Biochemist: Which surface of the target does the binder cover? The target is an SMI1/KNR4 family protein from Streptomyces, and the binder is an 89-residue helical miniprotein.

Target sequence: MADPTRSAWFNRMTATGLTVSGDPAPVGVPSVIEAMQSVANWEVQPVAEVPLSHPEALQEVDRQWYTQATHNGLFGEGNSFLLSISGSGSSAFGWVVVKWVPGAELAPRLARAEEGLDFVAMSMDGRVVCAVTEEEYEYWIVVQHLR

Starting binder sequence: MSLRERLDRFLDALMLEAQGKILAAMERVPPENAVESLRKMFKAYTKYRRHVEQFIDDYLSGEIETLEERLARIEADAAEFEAAVEAAV

Structure prediction before any mutation:
């Protein structure tokens, strides 16, 4: 039986409908905190904003994020990417290797949790960071190219 | 220098001070809290910056009806930001 704490963390990720891999993150890519510092940066502007008042705000966040992720090359082989969600496990477990599959819903499913919908994603090669953050009046979609 | 330029420079100085506090806090935050602490501090910073910007814009346009209420909101935002920084360490 897997470690209950680690299993609980992975279960929170699978609730989004993603396939969660047990594989370790690639060696030599930026850490979660390094990626977070690239998007939580006072010089950064969001590539898209979705008002909280939008009738289908969370669905629109997913649509906008997925479009930006696809356009900027976030998804690797088998639609794989690195994910870190809000919560105490983000620093403890670092990047989780996941795969996007039909029916996945990141923002709507993460928003159900008390920890909130914020997340940071990175390409398997460490070159692209895509993130979503809830701000005071809108959601921000942020993209940064590293390396 | 125009009033707008003076107020913009005041905003810049406030934001530089806040940015420095985030950077100093990140040097002291336990590694196991680093990601969540940065997220929370940056959200409080963004809110604080926005409200000061809104105040400056409204003041210069003559749209401020109750100065006391607007200043109290800014003071509350600054306090919220400071609390986020303190909690991070």
């Amino acid at each position: 039986m897997a470690d209950p704490t680690r299993s609980a963390w992975f279960n929170r990720m699978t609730a989004t409908g993603l396939t969660v891999s047990g594989d370790p993150a690639p060696v030599g890519v930026p850490s979660v905190i390094e990626a977070m510092q690239s998007v939580a940066n006072w010089e950064v502007q969001p590539v898209a904003e979705v008002p909280l008042s939008h009738p289908e705000a969370l669905q629109e966040v997913d649509r906008q994020w997925y479009t930006q992720a696809t356009h900027n090359g976030l998804f690797g082989e088998g639609n794989s990417f690195l994910l870190s969600i809000s919560g105490s496990g983000s620093s403890a477990f670092g990047w989780v290797v996941v795969k996007w599959v039909p029916g996945a819903e990141l923002a709507p499913r993460l928003a159900r949790a008390e920890e909130g919908l914020d997340f940071v994603a990175m390409s398997m090669d460490g070159r692209v960071v895509c993130a979503v953050t809830e701000e005071e009046y809108e959601y921000w979609i942020v993209v940064q190219h590293l390396r | 220098m125009s009033l707008r330029e003076r107020l913009d420079r005041f905003l810049d100085a406030l934001m530089l001070e806040a940015q420095g506090k985030i950077l100093a806090a990140m040097e002291r935050v336990p590694p196991e809290n680093a990601v969540e602490s940065l997220r929370k501090m940056f959200k409080a910073y963004t809110k604080y910056r926005r409200h000061v910007e809104q105040f400056i814009d409204d003041y210069l346009s003559g749209e401020i009806e109750t100065l006391e209420e607007r200043l109290a909101r800014i003071e509350a935002d600054a306090a919220e930001f400071e609390a986020a920084v303190e909690a991070a360490v």

Structural biologist: The binder lays its first two helices over a patch with three characters. One part is greasy: the target's I33 and M36 on a helix, and W42 on the loop after it. The second is small and polar, S86 to S91. The third is acidic, with D118, E134, E135, E136 and E138, near Y137 and W140. Binder helix 1 mostly meets W42, and helix 2 runs across all three. Both the structures and the binding outcomes discussed here are computer predictions, not laboratory measurements.

Biochemist: Take the first mutant, K to R at position 47. This residue is on binder helix 2, and K47 lies against the target's E136. What happens?

Structural biologist: The edit is predicted to be neutral, so the starting design remains the running best. R47 still lies against E136, while the binder's R50 loses its packing on Y137. Both side chains are positively charged, which probably explains why an acidic neighbor accepts either.

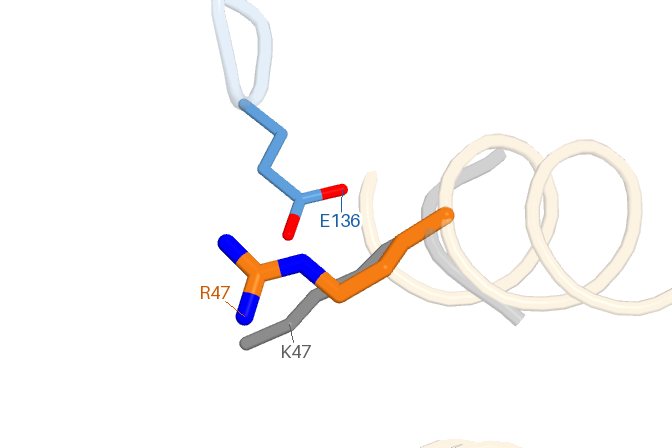
Close-up of K to R at position 47, with the old side chain in gray, the new one in orange and the target's E136 in blue. These views use one predicted model apiece and draw its polar contacts as dashes; some don't hold up in repeat predictions, and the text doesn't count them.

Biochemist: Next come two edits together on helix 2: V to A at position 35 and L to V at position 38. V35 packs against V32, I33 and S90, and its backbone hydrogen-bonds to S91. L38 covers I33, M36, Q37 and A40.

Structural biologist: Predicted binding is weaker, and neither edit is kept. A35 holds only the backbone hydrogen bond, and V38 reaches just M36 and Q37. Both new side chains are smaller, so lost greasy contact is the likely reason, though the pair can't be separated.

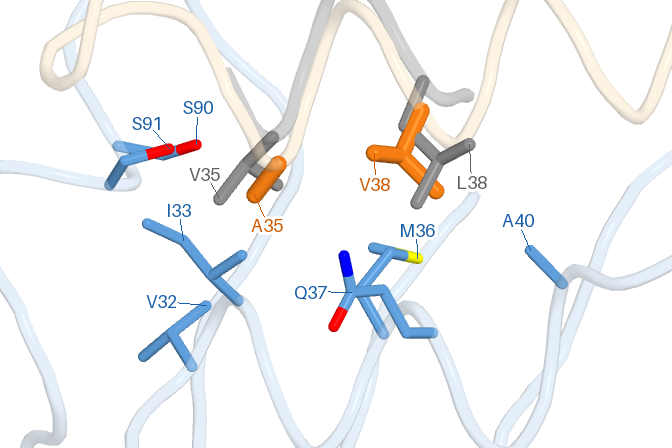
Close-up of V to A at position 35 and L to V at position 38, with the target's V32, I33, M36, Q37, A40, S90 and S91.

Biochemist: Then L to I at position 23, on helix 1, with R to E at position 49, on helix 2. L23 packs on W42, and R49 only grazes that same tryptophan.

Structural biologist: This mutant's predicted affinity is lower, so the running best is unchanged. I23 still meets W42, but E49 has no lasting contact. The contacts offer little explanation; one possibility is that a negative charge at 49 suits this acidic target less well than a positive one.

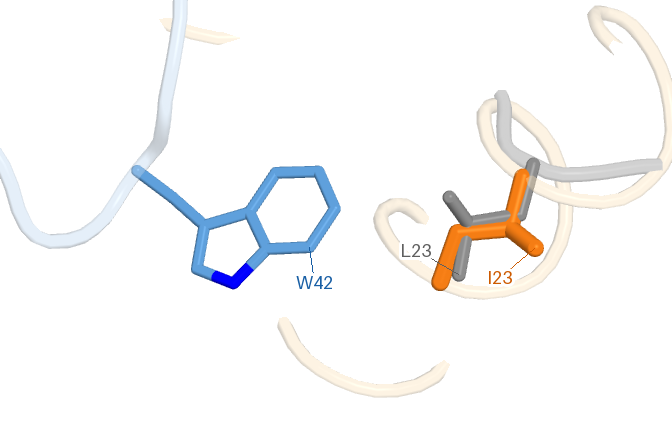
Close-up of L to I at position 23, beside the target's W42.

Biochemist: What about L to A at position 38 alone? That is the leucine over I33, M36, Q37 and A40.

Structural biologist: Computed binding goes down by a large margin, and L38 stays. A38 has only slight contact with I33 and M36. Elsewhere, Q19 and L23 lose their hold on W42, while M15 moves onto it. Alanine is probably too small to cover this greasy patch.

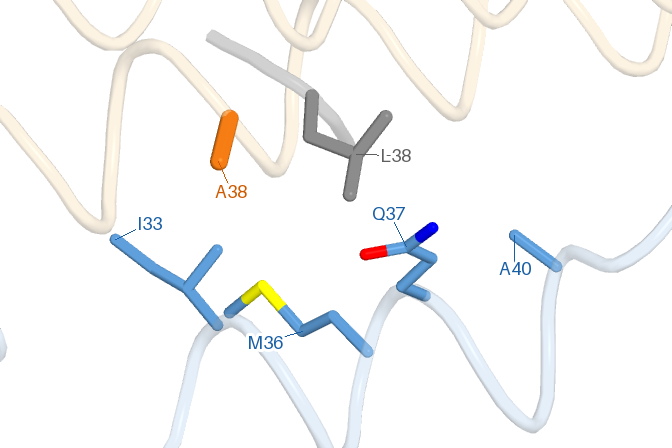
Close-up of L to A at position 38, with the target's I33, M36, Q37 and A40.

Biochemist: Back to helix 1, with L to H at position 23 as a single edit. The leucine's partner is W42.

Structural biologist: The edit is predicted to be deleterious, and the starting design is still the one to beat. H23 leaves W42 and just brushes Q37. F42 on the binder also loses its packing on the target's N41 and W42, although D12 now touches W42. Histidine is more polar than leucine, which likely makes it a poorer partner for that tryptophan.

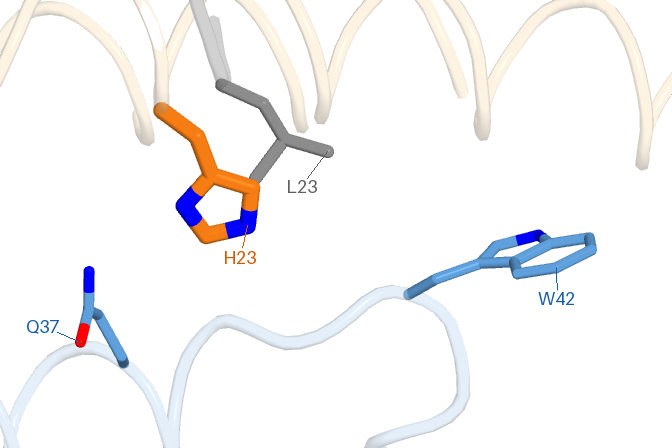
Close-up of L to H at position 23, with the target's Q37 and W42.

Biochemist: The next mutant has L to D at position 23 and E to R at position 32. L23 packs on W42; E32, in the loop before helix 2, makes a backbone hydrogen bond to S91.

Structural biologist: Together they are predicted to weaken binding severely, and both are dropped. D23 has no stable contact with the target, whereas R32 keeps the backbone hydrogen bond. A charged side chain in place of a greasy one beside W42 is a plausible cause, but the two edits aren't tested apart.

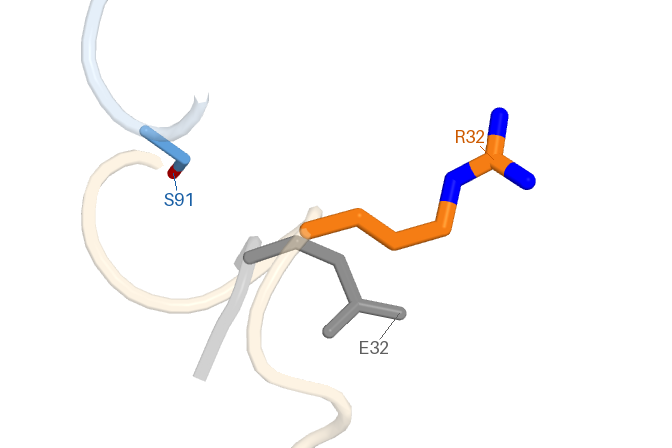
Close-up of E to R at position 32, next to the target's S91.

Biochemist: Now E to M at position 36 and R to V at position 39. E36 packs on S86 and G87, and its side chain hydrogen-bonds to S90 and the backbone of G87. R39 packs on M36 and D118 and hydrogen-bonds to S86.

Structural biologist: Predicted binding is weaker for this pair, so E36 and R39 remain. M36 on the binder touches nothing steadily, and V39 keeps only the target's M36. Neither new side chain can form hydrogen bonds like those lost, which probably matters here.

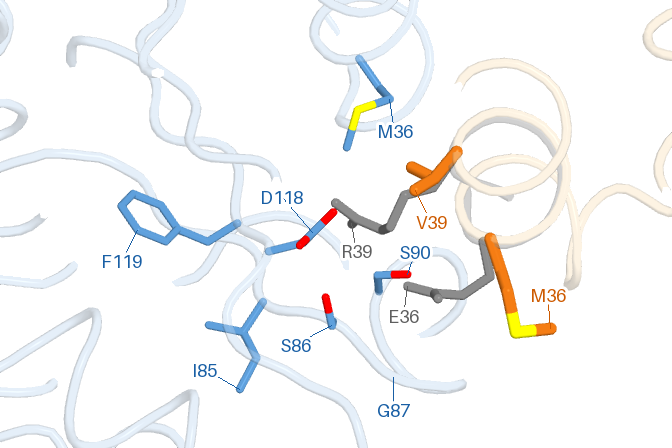
Close-up of E to M at position 36 and R to V at position 39, with the target's M36, I85, S86, G87, S90, D118 and F119.

Biochemist: Try E to Y at position 32 with E to D at position 36. E32 offers its backbone to S91, and E36 holds S90 and G87 by hydrogen bonds while packing on S86 and G87.

Structural biologist: The double mutant's predicted affinity is lower, and the running best doesn't move. Y32 gains packing on G89 and A92 and a backbone hydrogen bond to G89, but D36 merely packs on G87. Aspartate has the same charge as glutamate on a shorter side chain, so lost reach at 36 may outweigh the tyrosine's gains.

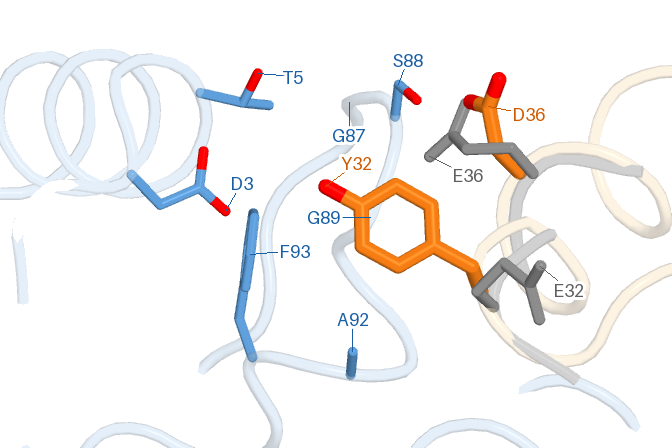
Close-up of E to Y at position 32 and E to D at position 36, with the target's D3, T5, G87, S88, G89, A92 and F93.

Biochemist: How does R to W at position 39 fare by itself? R39 sits on M36 and D118, with a hydrogen bond to S86.

Structural biologist: It is predicted to weaken binding, so the arginine stays. W39 packs on more residues, M36, D118, F119 and T133, yet the hydrogen bond to S86 is gone. E36 also loses its hydrogen bond to the G87 backbone. More packing evidently doesn't make up for the lost polar contacts, and tryptophan brings no positive charge to D118.

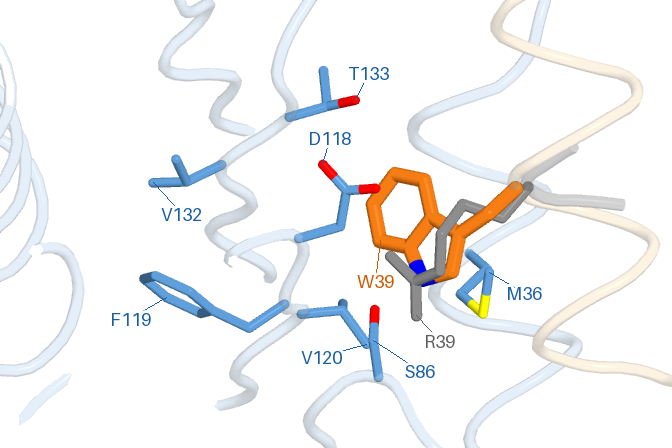
Close-up of R to W at position 39, with the target's M36, S86, D118, F119, V120, V132 and T133.

Biochemist: Consider E to K at position 32, again the loop residue whose backbone hydrogen-bonds to S91.

Structural biologist: Computed binding goes down, and E32 is retained. K32 has only glancing contact with S88 and S91, and R50 no longer packs on Y137. The likeliest reason is the missing backbone hydrogen bond, although the contacts don't show why lysine would disturb it.

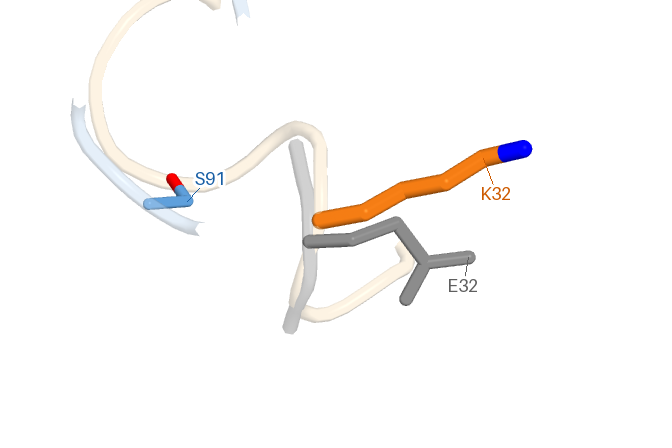
Close-up of E to K at position 32, beside the target's S91.

Biochemist: On helix 2, F to V at position 42. The phenylalanine packs against A40, N41 and W42.

Structural biologist: Predicted binding is weaker, with the starting design still the running best. V42 reaches A40 alone. Valine is smaller and has no aromatic ring, so it probably covers too little of the loop around W42.

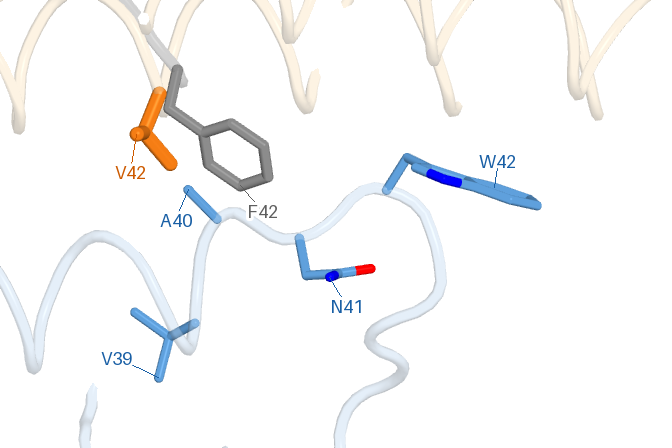
Close-up of F to V at position 42, with the target's V39, A40, N41 and W42.

Biochemist: Then two tyrosines: L to Y at position 23 and F to Y at position 42. L23 packs on W42, and F42 on A40, N41 and W42.

Structural biologist: The pair is predicted to be deleterious, and neither tyrosine is kept. Y23 turns up against Q37 instead of W42, and Y42 touches only A40. Q19 gains a hydrogen bond to the W42 backbone but loses its earlier one to that residue. Tyrosine's added polarity may suit these greasy positions poorly, though the edits share the blame.

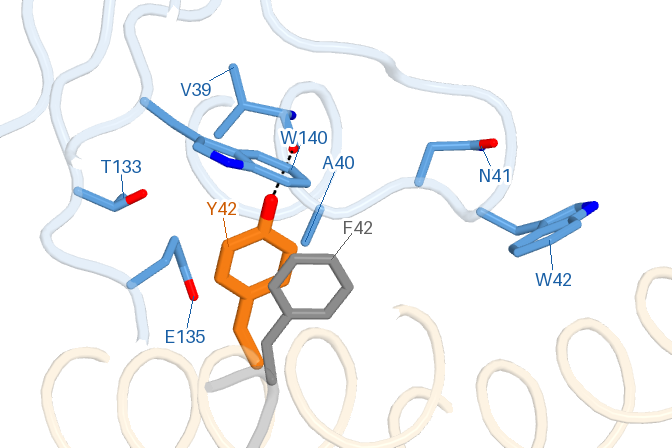
Close-up of F to Y at position 42, with the target's V39, A40, N41, W42, T133, E135 and W140.

Biochemist: Next, A to E at position 34, near the start of helix 2. A34 packs on I33.

Structural biologist: This edit is predicted to strengthen binding, so E34 is carried forward in a new running best. E34 still packs on I33. T46 gains a hydrogen bond to E135, while Q19 loses one to W42. These contacts don't clearly explain the gain.

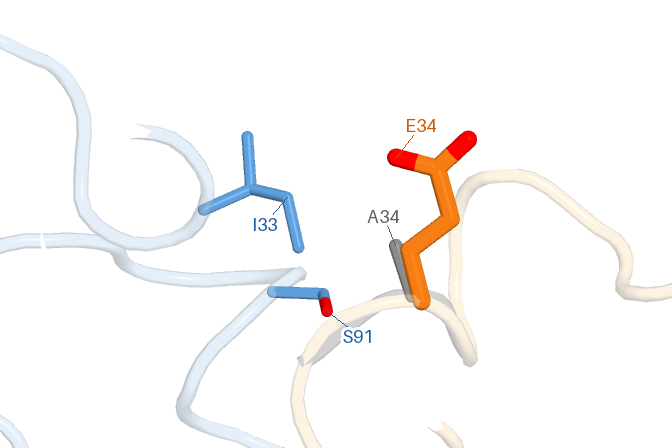
Close-up of A to E at position 34, with the target's I33 and S91.

Biochemist: On the design with E34, R to L at position 39 goes in with T to I at position 46. R39 now packs on M36, S86 and D118 and hydrogen-bonds to S86. T46 hydrogen-bonds to E135 and packs on W140.

Structural biologist: Predicted affinity is much lower, and the E34 design stands. L39 keeps only D118. I46 packs on E135 and W140 without the hydrogen bond. Both edits swap a polar side chain for a greasy one, so lost hydrogen bonding is a reasonable explanation, with the blame undivided.

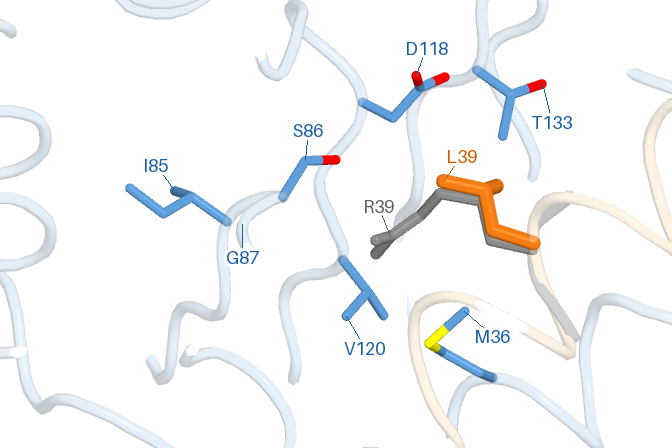
Close-up of R to L at position 39, with the target's M36, I85, S86, G87, D118, V120 and T133.

Biochemist: Another pair: L to F at position 23, facing W42, and R to D at position 39, facing M36, S86 and D118.

Structural biologist: Computed binding goes down sharply, and both edits are set aside. F23 still packs on W42. D39 touches M36, but loses the S86 hydrogen bond and places a negative charge close to D118. That repulsion is a likely contributor, even if F23's share is unknown.

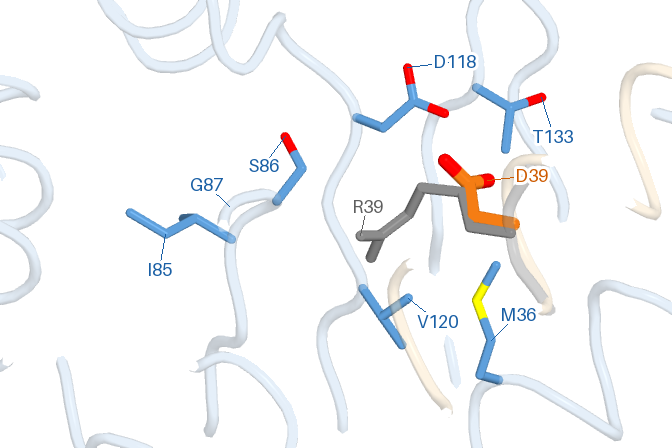
Close-up of R to D at position 39, with the target's M36, I85, S86, G87, D118, V120 and T133.

Biochemist: And R to H at position 39 alone, with the same old contacts?

Structural biologist: It is predicted to weaken binding greatly; R39 remains in the running best. H39 packs on M36, D118 and T133 and hydrogen-bonds to D118, but not to S86. E36 also loses its hydrogen bond to the G87 backbone. Contact with D118 alone doesn't seem to replace what arginine provides.

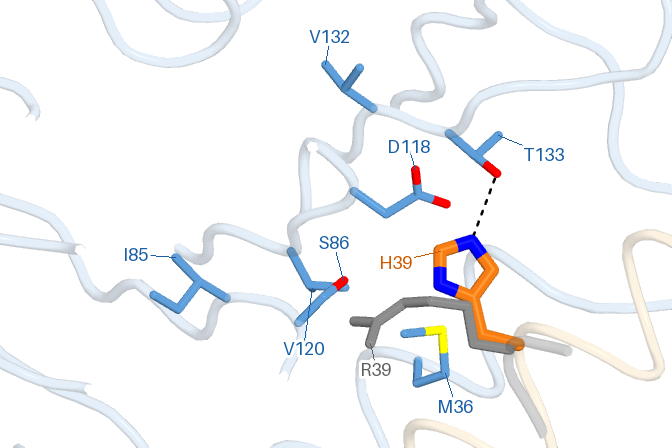
Close-up of R to H at position 39, with the target's M36, I85, S86, D118, V120, V132 and T133.

Biochemist: Now I to V at position 22 together with L to Y at position 38. I22 packs on W42, and L38 on M36, Q37 and A40.

Structural biologist: Predicted binding is stronger, so both edits join E34 in the running best. V22 still packs on W42. Y38 covers I33, M36, Q37 and A40, and its side chain hydrogen-bonds to the A40 backbone. Tyrosine's size and polar group could account for the gain, but V22 isn't tested separately.

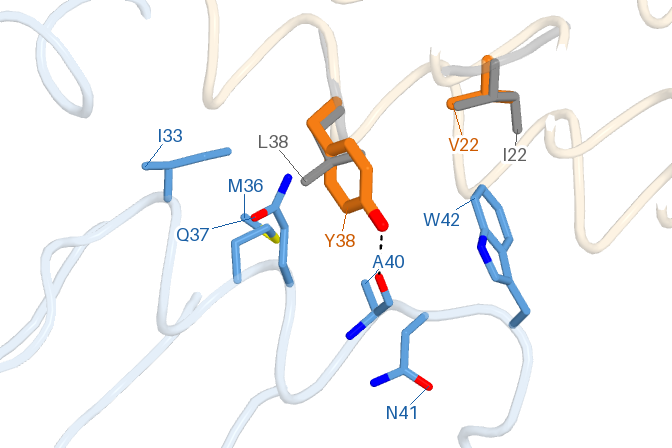
Close-up of I to V at position 22 and L to Y at position 38, with the target's I33, M36, Q37, A40, N41 and W42.

Biochemist: That is the last mutant, so which design is the overall best?

Structural biologist: The one carrying V22, E34 and Y38. Its predicted binding is far stronger than the starting design's.

Final binder sequence: MSLRERLDRFLDALMLEAQGKVLAAMERVPPENEVESYRKMFKAYTKYRRHVEQFIDDYLSGEIETLEERLARIEADAAEFEAAVEAAV

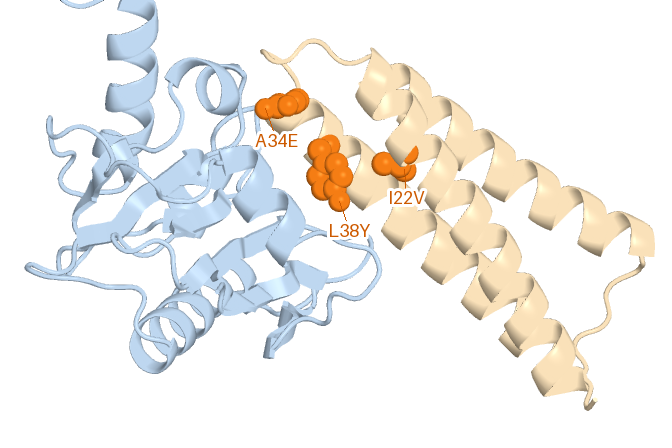
The whole final complex, with the target in pale blue, the binder in pale orange and the side chains that differ from the start as orange spheres.

Biochemist: What does this target want from a binder?

Structural biologist: The predictions favor greasy side chains around W42. Leucine at position 23 outlasts every replacement, though only histidine is tried there alone. Phenylalanine at 42 is favored over valine, and over tyrosine in a paired test. Position 38 needs size: alanine is much worse, and tyrosine appears in a winning pair.

Biochemist: And the polar side?

Structural biologist: Keep arginine at 39. All five replacements lose the hydrogen bond to S86 and are predicted to be worse, with tryptophan and histidine tested alone. Glutamate at 36 looks valuable for its hydrogen bonds to G87 and S90, but its replacements come only in pairs. Near E136, position 47 takes lysine or arginine equally well. Glutamate at 34 helps, for reasons the contacts leave open.

Biochemist: What should be avoided?

Structural biologist: Avoid shrinking side chains over I33 and M36, putting polar or charged groups at position 23, and placing negative charge beside D118. Leave E32 alone too: lysine there is predicted to weaken binding, and the arginine and tyrosine versions fail in company with other edits.